# A nanobody interface with the glycine cleavage system H protein

The surface that this nanobody covers on the glycine cleavage system H protein of Betaproteobacteria is assembled from helices, strands and loops, with hydrophobic side chains lying among charged ones. All structures and binding effects described here are computed predictions, not experimental measurements.

Target sequence: MSTPNTLIYTPEHLWIKPIGENIYEIGITDYAQNLLGDIVFVELPVLQSQISKNIAFGVVESVKTASDLIGPLNGEVIEINPNIQKSPELINDKPYENWICKISSQDDMENKELFLDASRYDELTR

Starting nanobody sequence: QVQLQESGGGLVQAGGSLRLSCAASGSDFSNALMGWYRQAPGKQREFVAISGRVATYYAGSVKGRFTISRDNAKNTVYLQMNSLEPEDTAVYYCNVIPGMTRYWGQGTQVTVSA

In silico complex, binder last:
């Protein structure tokens, strides 16, 4: 599966999609879903909860392992994808269509943290 | 669990060199991203360098002077720092991501005197 050029990526294997003024969709990359294997459960953040950059905000469990979901931005959870709670395997099938949450964030994406475009993300995960 | 041990920091004159090491244990690191961040006094922690299995990336301020490398048999990442400047003075933190979880070392001090 090709890595979409319109998304922003983190070293913790999340993708970020800007979808409005200070609103972002967050999901798990195709690379990460392959590392995890068959996903059986996603512990989603509670609506209105705060996510902090570099702090775990959820958990993804597969048949092989469980991993923390590490906050990509500071912000507030404004929407949770109910499809993922019911059918977490959708992430394995179409990871870039199946966002896990939407957040509202005032963070400056030009911060001194590492954010990756598709090309750099592909090269680091090759 | 995951443990990181940094070494190689110290005091050096401008123009000098240092080599930092970070040995990782307690997980499978075969697909890990490994790297270095630094934090100068009064500043935010900032990205320095990161290595995948093949590719490497550097912050603009260190590109051409610093080289990241790995010894996968020892689960160890290195940062060779050449042509050091006083502005490189900081605590350098090892950073390792063996899956989706990020782990930090305790930091090693690098001081570059004029």
């Amino acid at each position: 599966m090709s890595t979409p050029n319109t998304l922003i990526y983190t070293p913790e294997h999340l993708w970020i999609k800007p979808i409005g003024e200070n609103i972002y969709e967050i999901g798990i990359t195709d690379y990460a879903q392959n590392l995890l294997g068959d996903i059986v459960f996603v512990e989603l953040p509670v609506l209105q909860s705060q996510i902090s950059k570099n702090i775990a905000f959820g958990v993804v469990e597969s048949v092989k392992t469980a991993s923390d979901l590490i906050g990509p931005l500071n912000g507030e959870v404004i929407e949770i994808n109910p499809n993922i709670q019911k059918s977490p395997e959708l992430i394995n099938d179409k990871p870039y269509e199946n966002w896990i949450c939407k957040i509202s964030s005032q963070d400056d994406m030009e911060n001194k943290e590492l954010f990756l475009d598709a090309s750099r993300y592909d090269e680091l995960t090759r | 669990q995951v443990q990181l041990q940094e070494s190689g920091g110290g005091l050096v004159q401008a123009g000098g060199s240092l080599r930092l090491s970070c040995a990782a244990s307690g997980s499978d690191f075969s697909n890990a991203l490994m790297g270095w961040y630094r934090q100068a006094p009064g500043k935010q922690r900032e990205f320095v360098a990161i290595s995948g299995r093949v590719a490497t990336y550097y912050a603009g301020s260190v590109k051409g002077r610093f080289t990241i490398s790995r010894d996968n048999a020892k689960n160890t990442v290195y940062l060779q720092m050449n042509s050091l400047e006083p502005e490189d003075t900081a605590v350098y933190y090892c950073n390792v991501i063996p899956g989706m979880t990020r782990y930090w070392g305790q930091g090693t001090q690098v001081t570059v005197s004029a």

Residues are numbered sequentially along each chain, not by an antibody scheme. In the starting model, binder L33 and I50 share target P11 and L124, while binder M100 lies among target H13, I28, A32, L36 and S67. In the nanobody framework, E46 forms a salt bridge with target K112, and F47 makes a backbone hydrogen bond to the same lysine. Each mutant is made from the running best, initially this design, and compared with it.

## Contacts across the three CDRs

Following N31→H/I50→F, predicted binding to the target is greatly reduced. In the starting design, N31 of CDR1 rests on target L35, and I50 of CDR2 sits against target P11, L114 and L124. The mutant cannot be placed reliably, so its contacts are unknown. A phenyl ring may be too large for the space that isoleucine fills, although the histidine could also be responsible.

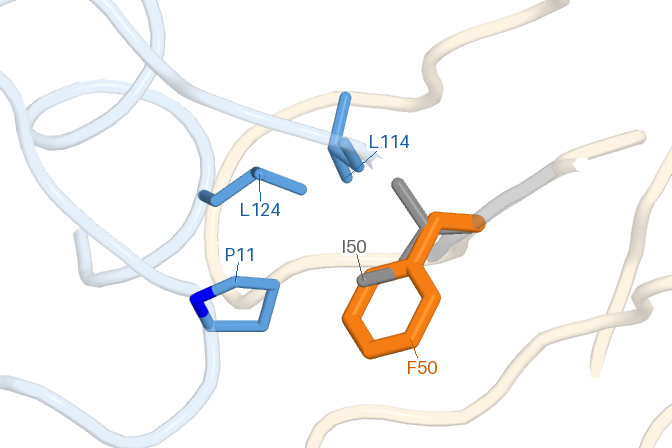
I50→F overlaid on the earlier pose beside target P11, L114 and L124, with the old side chain gray, the new one orange and target residues blue. Here and below, any dashes link polar atoms that lie close in one sampled model; the discussion ignores those that don't recur across predictions.

G52→R/T101→R is predicted, relative to the running best, to be highly detrimental to binding. Binder G52 only grazes target L124, and T101 in CDR3 lightly brushes target D68 and I70. No dependable complex emerges with the arginines, which suggests that at least one site cannot accommodate a long, charged side chain.

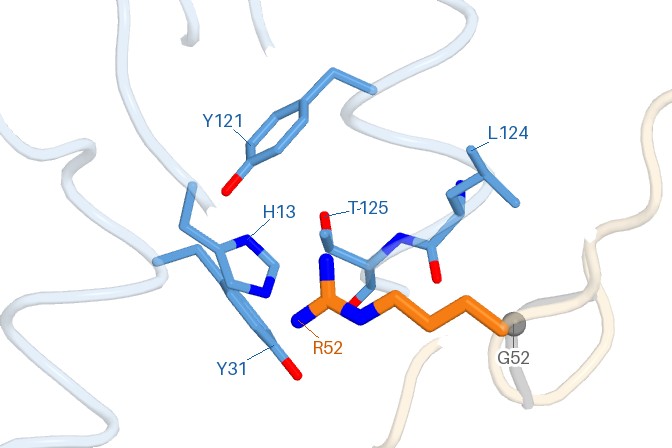
G52→R overlaid on the earlier pose, near target H13, Y31, Y121, L124 and T125.

With T101→I alone, the binder's hold on the target is expected to loosen sharply. Isoleucine keeps threonine's branching but adds bulk and removes the hydroxyl beside target D68. A small polar group may suit this strand better, though the mutant's position is too uncertain to confirm it.

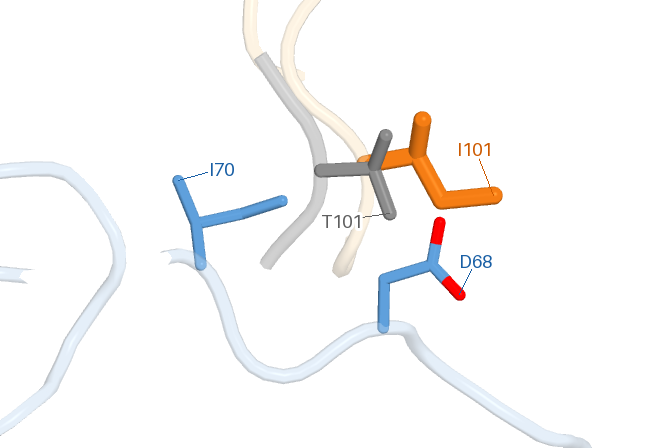
T101→I overlaid on the earlier pose, beside target D68 and I70.

Following M100→Y, modelled binding falls steeply, and no credible arrangement is found. Binder M100 reaches a largely hydrophobic pocket that includes target I28, A32 and L36. Its flexible, unbranched chain can plausibly follow contours that a rigid, hydroxyl-bearing ring cannot.

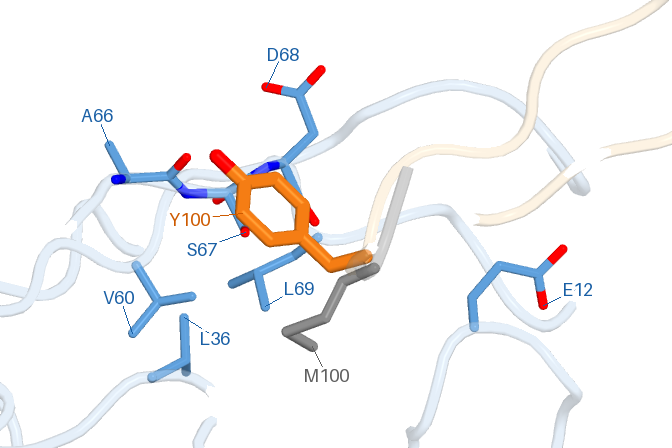
M100→Y overlaid on the earlier pose, among target L36, V60, S67 and L69.

N31→S/R102→T is predicted to benefit binding, and the pair is carried forward as the running best. Binder residue 31 leaves target L35 and now just skims Y31. At binder position 102, the salt bridges to target E12 and E113 give way to threonine packing against I70. Exposed salt bridges often contribute little once desolvation and lost mobility are paid for, so a compact contact may be the better trade, but neither edit is tested separately.

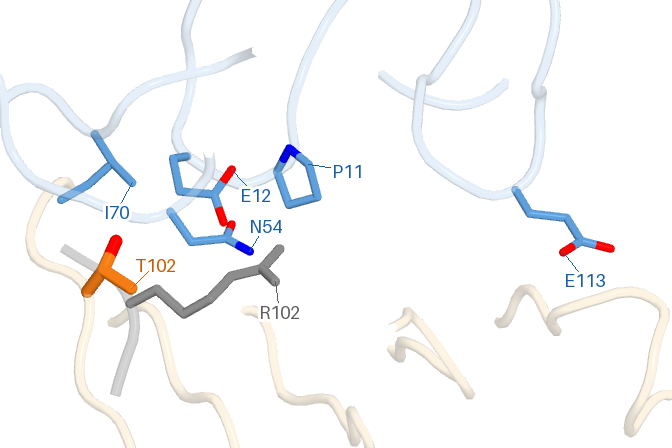
R102→T with target P11, E12, N54, I70 and E113.

Once G99→H is present, the computed hold loosens greatly. Binder G99 uses its backbone to hydrogen-bond with target H13. An imidazole here might fit its neighbours poorly or displace that backbone, but there is no trustworthy structure to distinguish these possibilities.

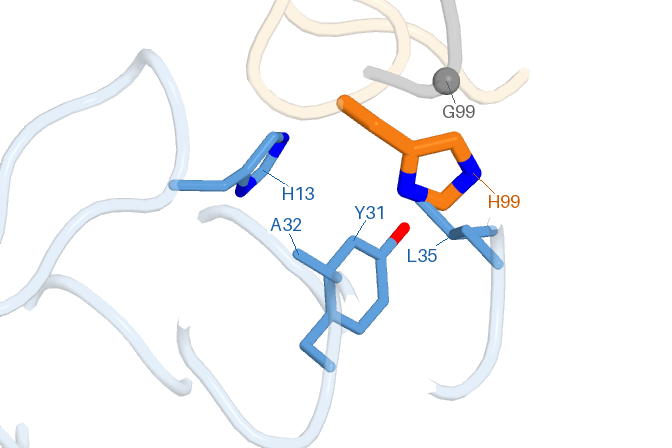
G99→H overlaid on the earlier pose, near target H13, Y31, A32 and L35.

## CDR2 and the C-terminal helix

Following G52→L/Y57→F, predicted binding is much weaker and the complex is poorly defined. Binder Y57 lies on target R120 and L124 and hydrogen-bonds to E123. Phenylalanine lacks the hydroxyl for such a bond, while leucine adds bulk where glycine approaches target L124. The two effects cannot be separated here.

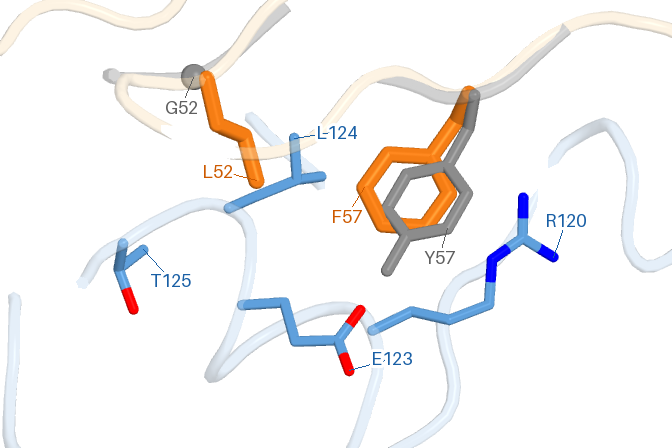
Y57→F and G52→L overlaid on the earlier pose, beside target R120, E123, L124 and T125.

S31→K/Y57→L is computed to be beneficial, and both edits join the running best. Binder K31 regains the contact with target L35, presumably through its aliphatic stem. L57 still lies on target R120 and L124 without the hydrogen bond to E123, so that bond appears dispensable in this setting.

CDR3 also adjusts. Binder M100 reaches target L69, and T101 settles against target D68 and hydrogen-bonds to its backbone, while G99 loses its bond to target H13. The gain could come from either edit, directly or through these shifts.

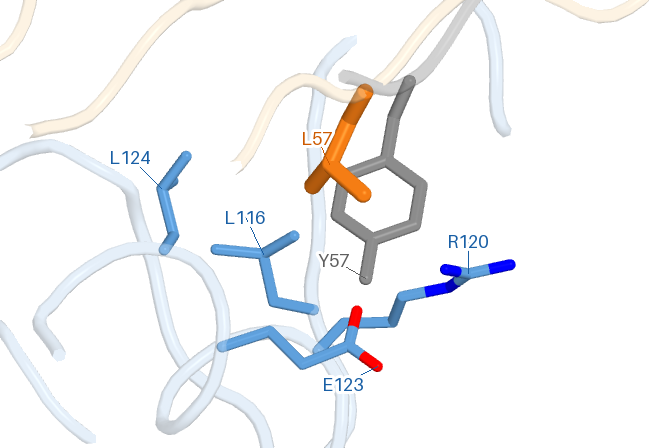
Y57→L with target L116, R120, E123 and L124.

Provided G52→Y is present, the binder's hold is expected to slacken severely. The mutant has no reliable placement, and this time the loss belongs to position 52 alone. Together with the arginine and leucine mutants, it suggests that there is little room near target L124, or that CDR2 needs a backbone conformation favored by glycine.

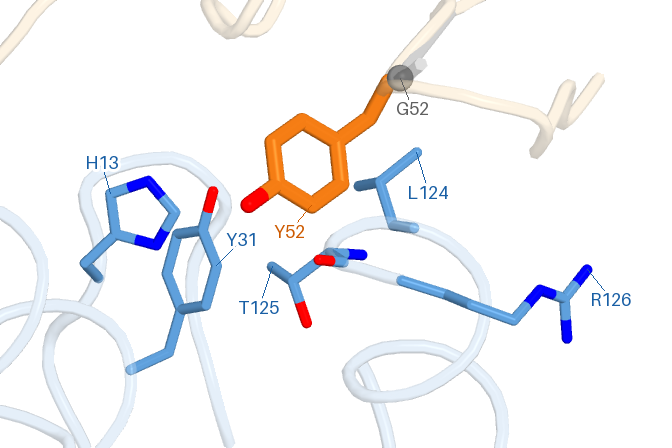
G52→Y overlaid on the earlier pose, near target H13, Y31, L124, T125 and R126.

## The P11 patch and the pocket beneath CDR3

Following L33→M/M100→L, predicted binding is reduced. Binder M33 keeps target P11 and L124 but loses H13, which L33 touches in the running best. L100 retains target I28, A32 and S67 and picks up L36, yet gives up H13, L14, L69 and a backbone hydrogen bond to S67. A new bond from binder R53 to the backbone of target R126 does not compensate. Leucine may lack the reach for this pocket, although the edit at 33 may contribute.

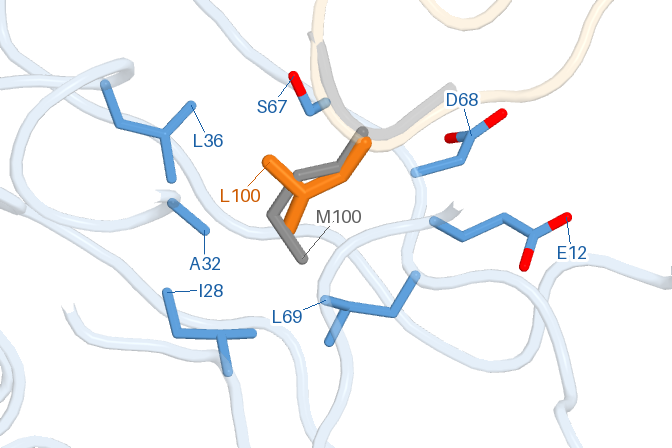
M100→L among target I28, A32, L36, S67 and L69.

L33→Y/I50→K is predicted to be strongly detrimental, and its binding geometry is unresolved. Both original side chains cover target P11 and L124, and I50 also meets L114. A bulky phenol and a charged amine are plausibly poor partners for this nonpolar patch, and either could account for the loss.

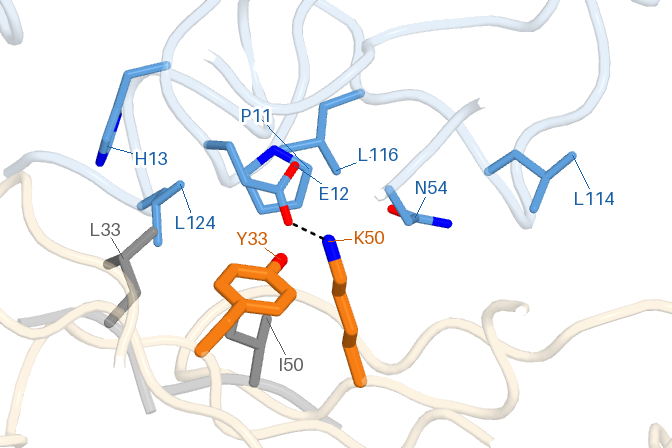
L33→Y and I50→K near target P11, H13, L114 and L124.

With G99→L/M100→I, the modelled hold loosens drastically. Binder L99 leans on target L35, which glycine scarcely reached. I100 contacts target H13, A32, L36 and S67 but loses L14, I28, L69 and the backbone bond to S67. Farther away, binder E46 no longer packs against target K112, F47 loses its backbone bond to that residue, and I50 leaves target L114, while binder G60 gains a backbone bond to target E113. Such distant changes suggest that the whole nanobody sits differently.

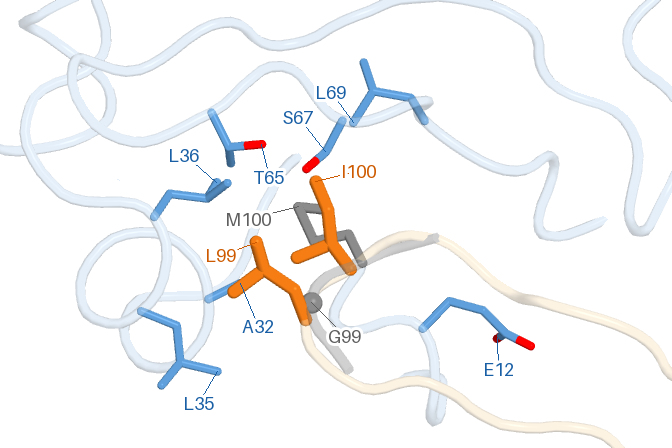
M100→I and G99→L with target A32, L35, L36, S67 and L69.

## Along the CDR2 and CDR3 loops

Following G52→K/T101→Y, computed binding is far weaker, with no well-defined complex. Tyrosine replaces the threonine that bonds to the backbone of target D68, and lysine puts another long side chain near target L124. Each position has already rejected a larger residue alone, so both edits may be harmful.

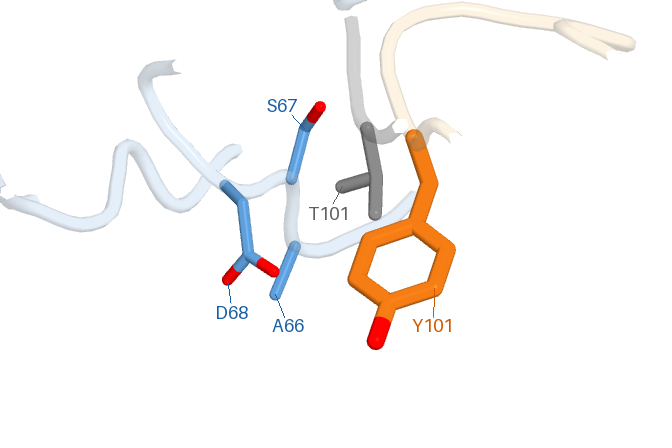
T101→Y beside target A66, S67 and D68.

V54→L/A55→G is expected to be very damaging to binding. Binder V54 has only a glancing contact with target R126, whereas A55 rests against E123. Glycine removes that methyl group and may make the loop more mobile. These modest contacts do not readily explain so large a loss, and the mutant's own are uncertain.

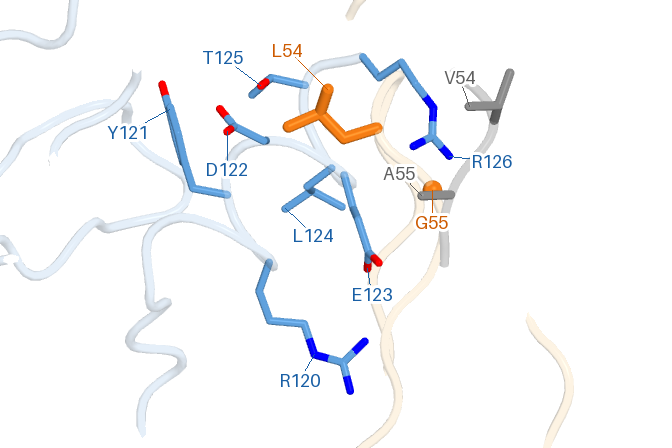
V54→L and A55→G overlaid on the earlier pose, along target R120 to R126.

When M100→I/T102→G is present, the predicted hold weakens greatly and the binder cannot be positioned with confidence. Glycine removes the side chain that meets target I70. Isoleucine branches next to the backbone and, as before, may fail to follow methionine's path into the pocket.

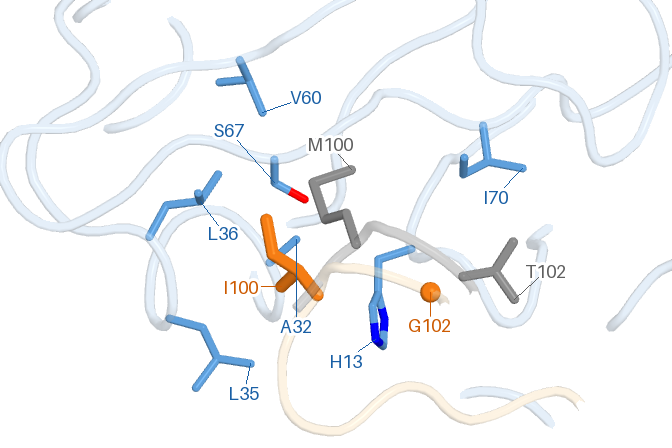
M100→I and T102→G with target H13, A32, L36, S67 and I70.

Following S51→Y, modelled binding drops sharply, leaving no convincing pose. Binder S51 hardly meets target L124, so lost contact is an unlikely explanation. The large ring may instead disturb the shape of CDR2 between I50 and G52.

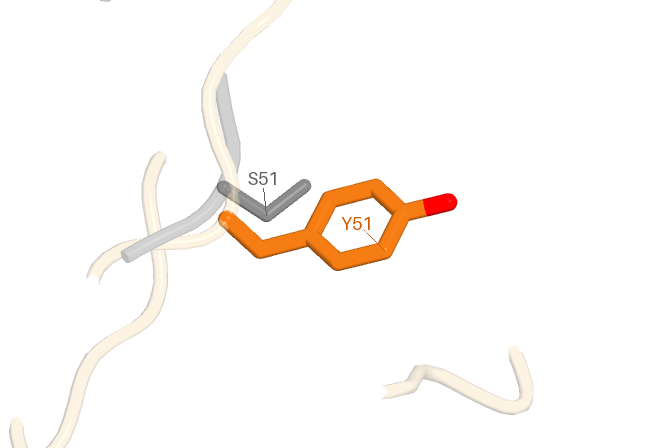
S51→Y, with no target residue close enough to be drawn.

M100→H/T102→I is computed to be highly unfavorable, and its contacts cannot be assigned. Histidine puts a polar ring where methionine meets target L14, I28, A32 and L69. That mismatch would agree with the other replacements of M100, but isoleucine beside target I70 may also carry a cost.

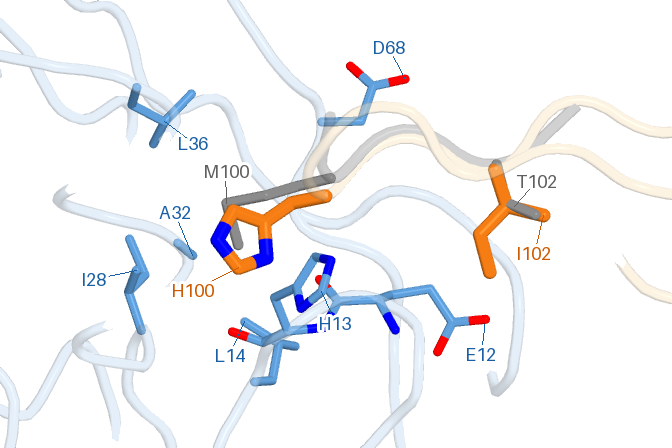
M100→H and T102→I overlaid on the earlier pose, near target H13, L14, I28, A32 and D68.

Provided G99→L is made alone, the binder's hold is predicted to tighten, and the edit is carried forward. Where glycine only brushed target H13, L35 and S67, leucine packs against L35 and L36 and restores the backbone bond to H13, although binder M100 loses its contact with target L69. An aliphatic side chain probably suits these helical leucines better than the histidine tried earlier. The result also implicates M100→I in the poor showing of G99→L/M100→I, since the two mutants differ only there.

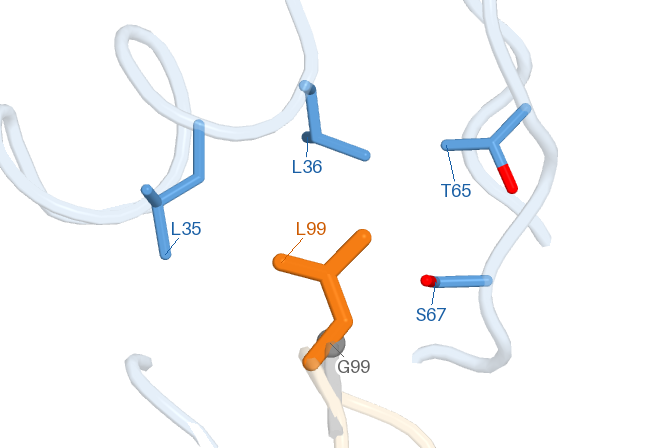
G99→L with target L35, L36, T65 and S67.

## The interface as a whole

The best design overall carries N31→K/Y57→L/G99→L/R102→T. Its interface is modelled with confidence, and it is predicted to bind far better than the starting nanobody.

Final sequence: QVQLQESGGGLVQAGGSLRLSCAASGSDFSKALMGWYRQAPGKQREFVAISGRVATLYAGSVKGRFTISRDNAKNTVYLQMNSLEPEDTAVYYCNVIPLMTTYWGQGTQVTVSA

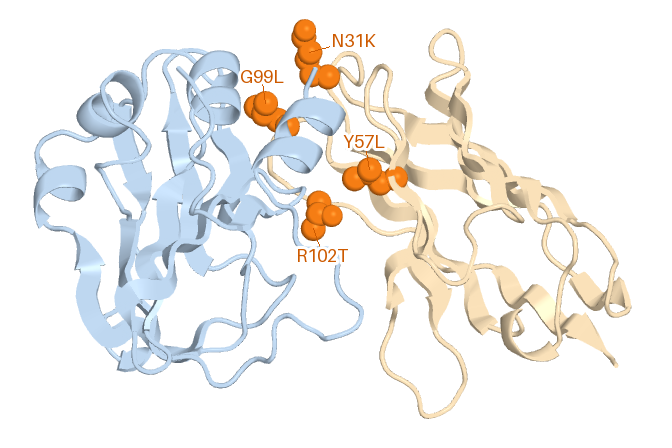
The final complex, with the target pale blue, the binder pale orange and the side chains that differ from the start shown as orange spheres.

Against this target, the predictions favor an aliphatic core of closely matched shape. In the binder, that means methionine at 100 for the pocket around target I28 and A32, leucine at 99 for target L35 and L36, and L33, I50 and I97 around target P11. At the margins they favor threonines at 101 and 102 against target D68 and I70, lysine at 31 on target L35, and leucine at 57 on target R120 and L124, although the evidence at 31, 57 and 102 comes only from paired edits. The favored design also keeps A55 on target E123 and the framework contacts of E46 and F47 with target K112.

The predictions disfavor replacing binder M100, putting large side chains at 51, 52 or 101, and placing histidine at 99. Less certainly, they argue against aromatic or charged residues over the P11 patch. A light contact does not by itself signal spare room: added bulk is favored at 99, where a nonpolar side chain finds nonpolar partners, but not at the lightly touching positions 51 and 52.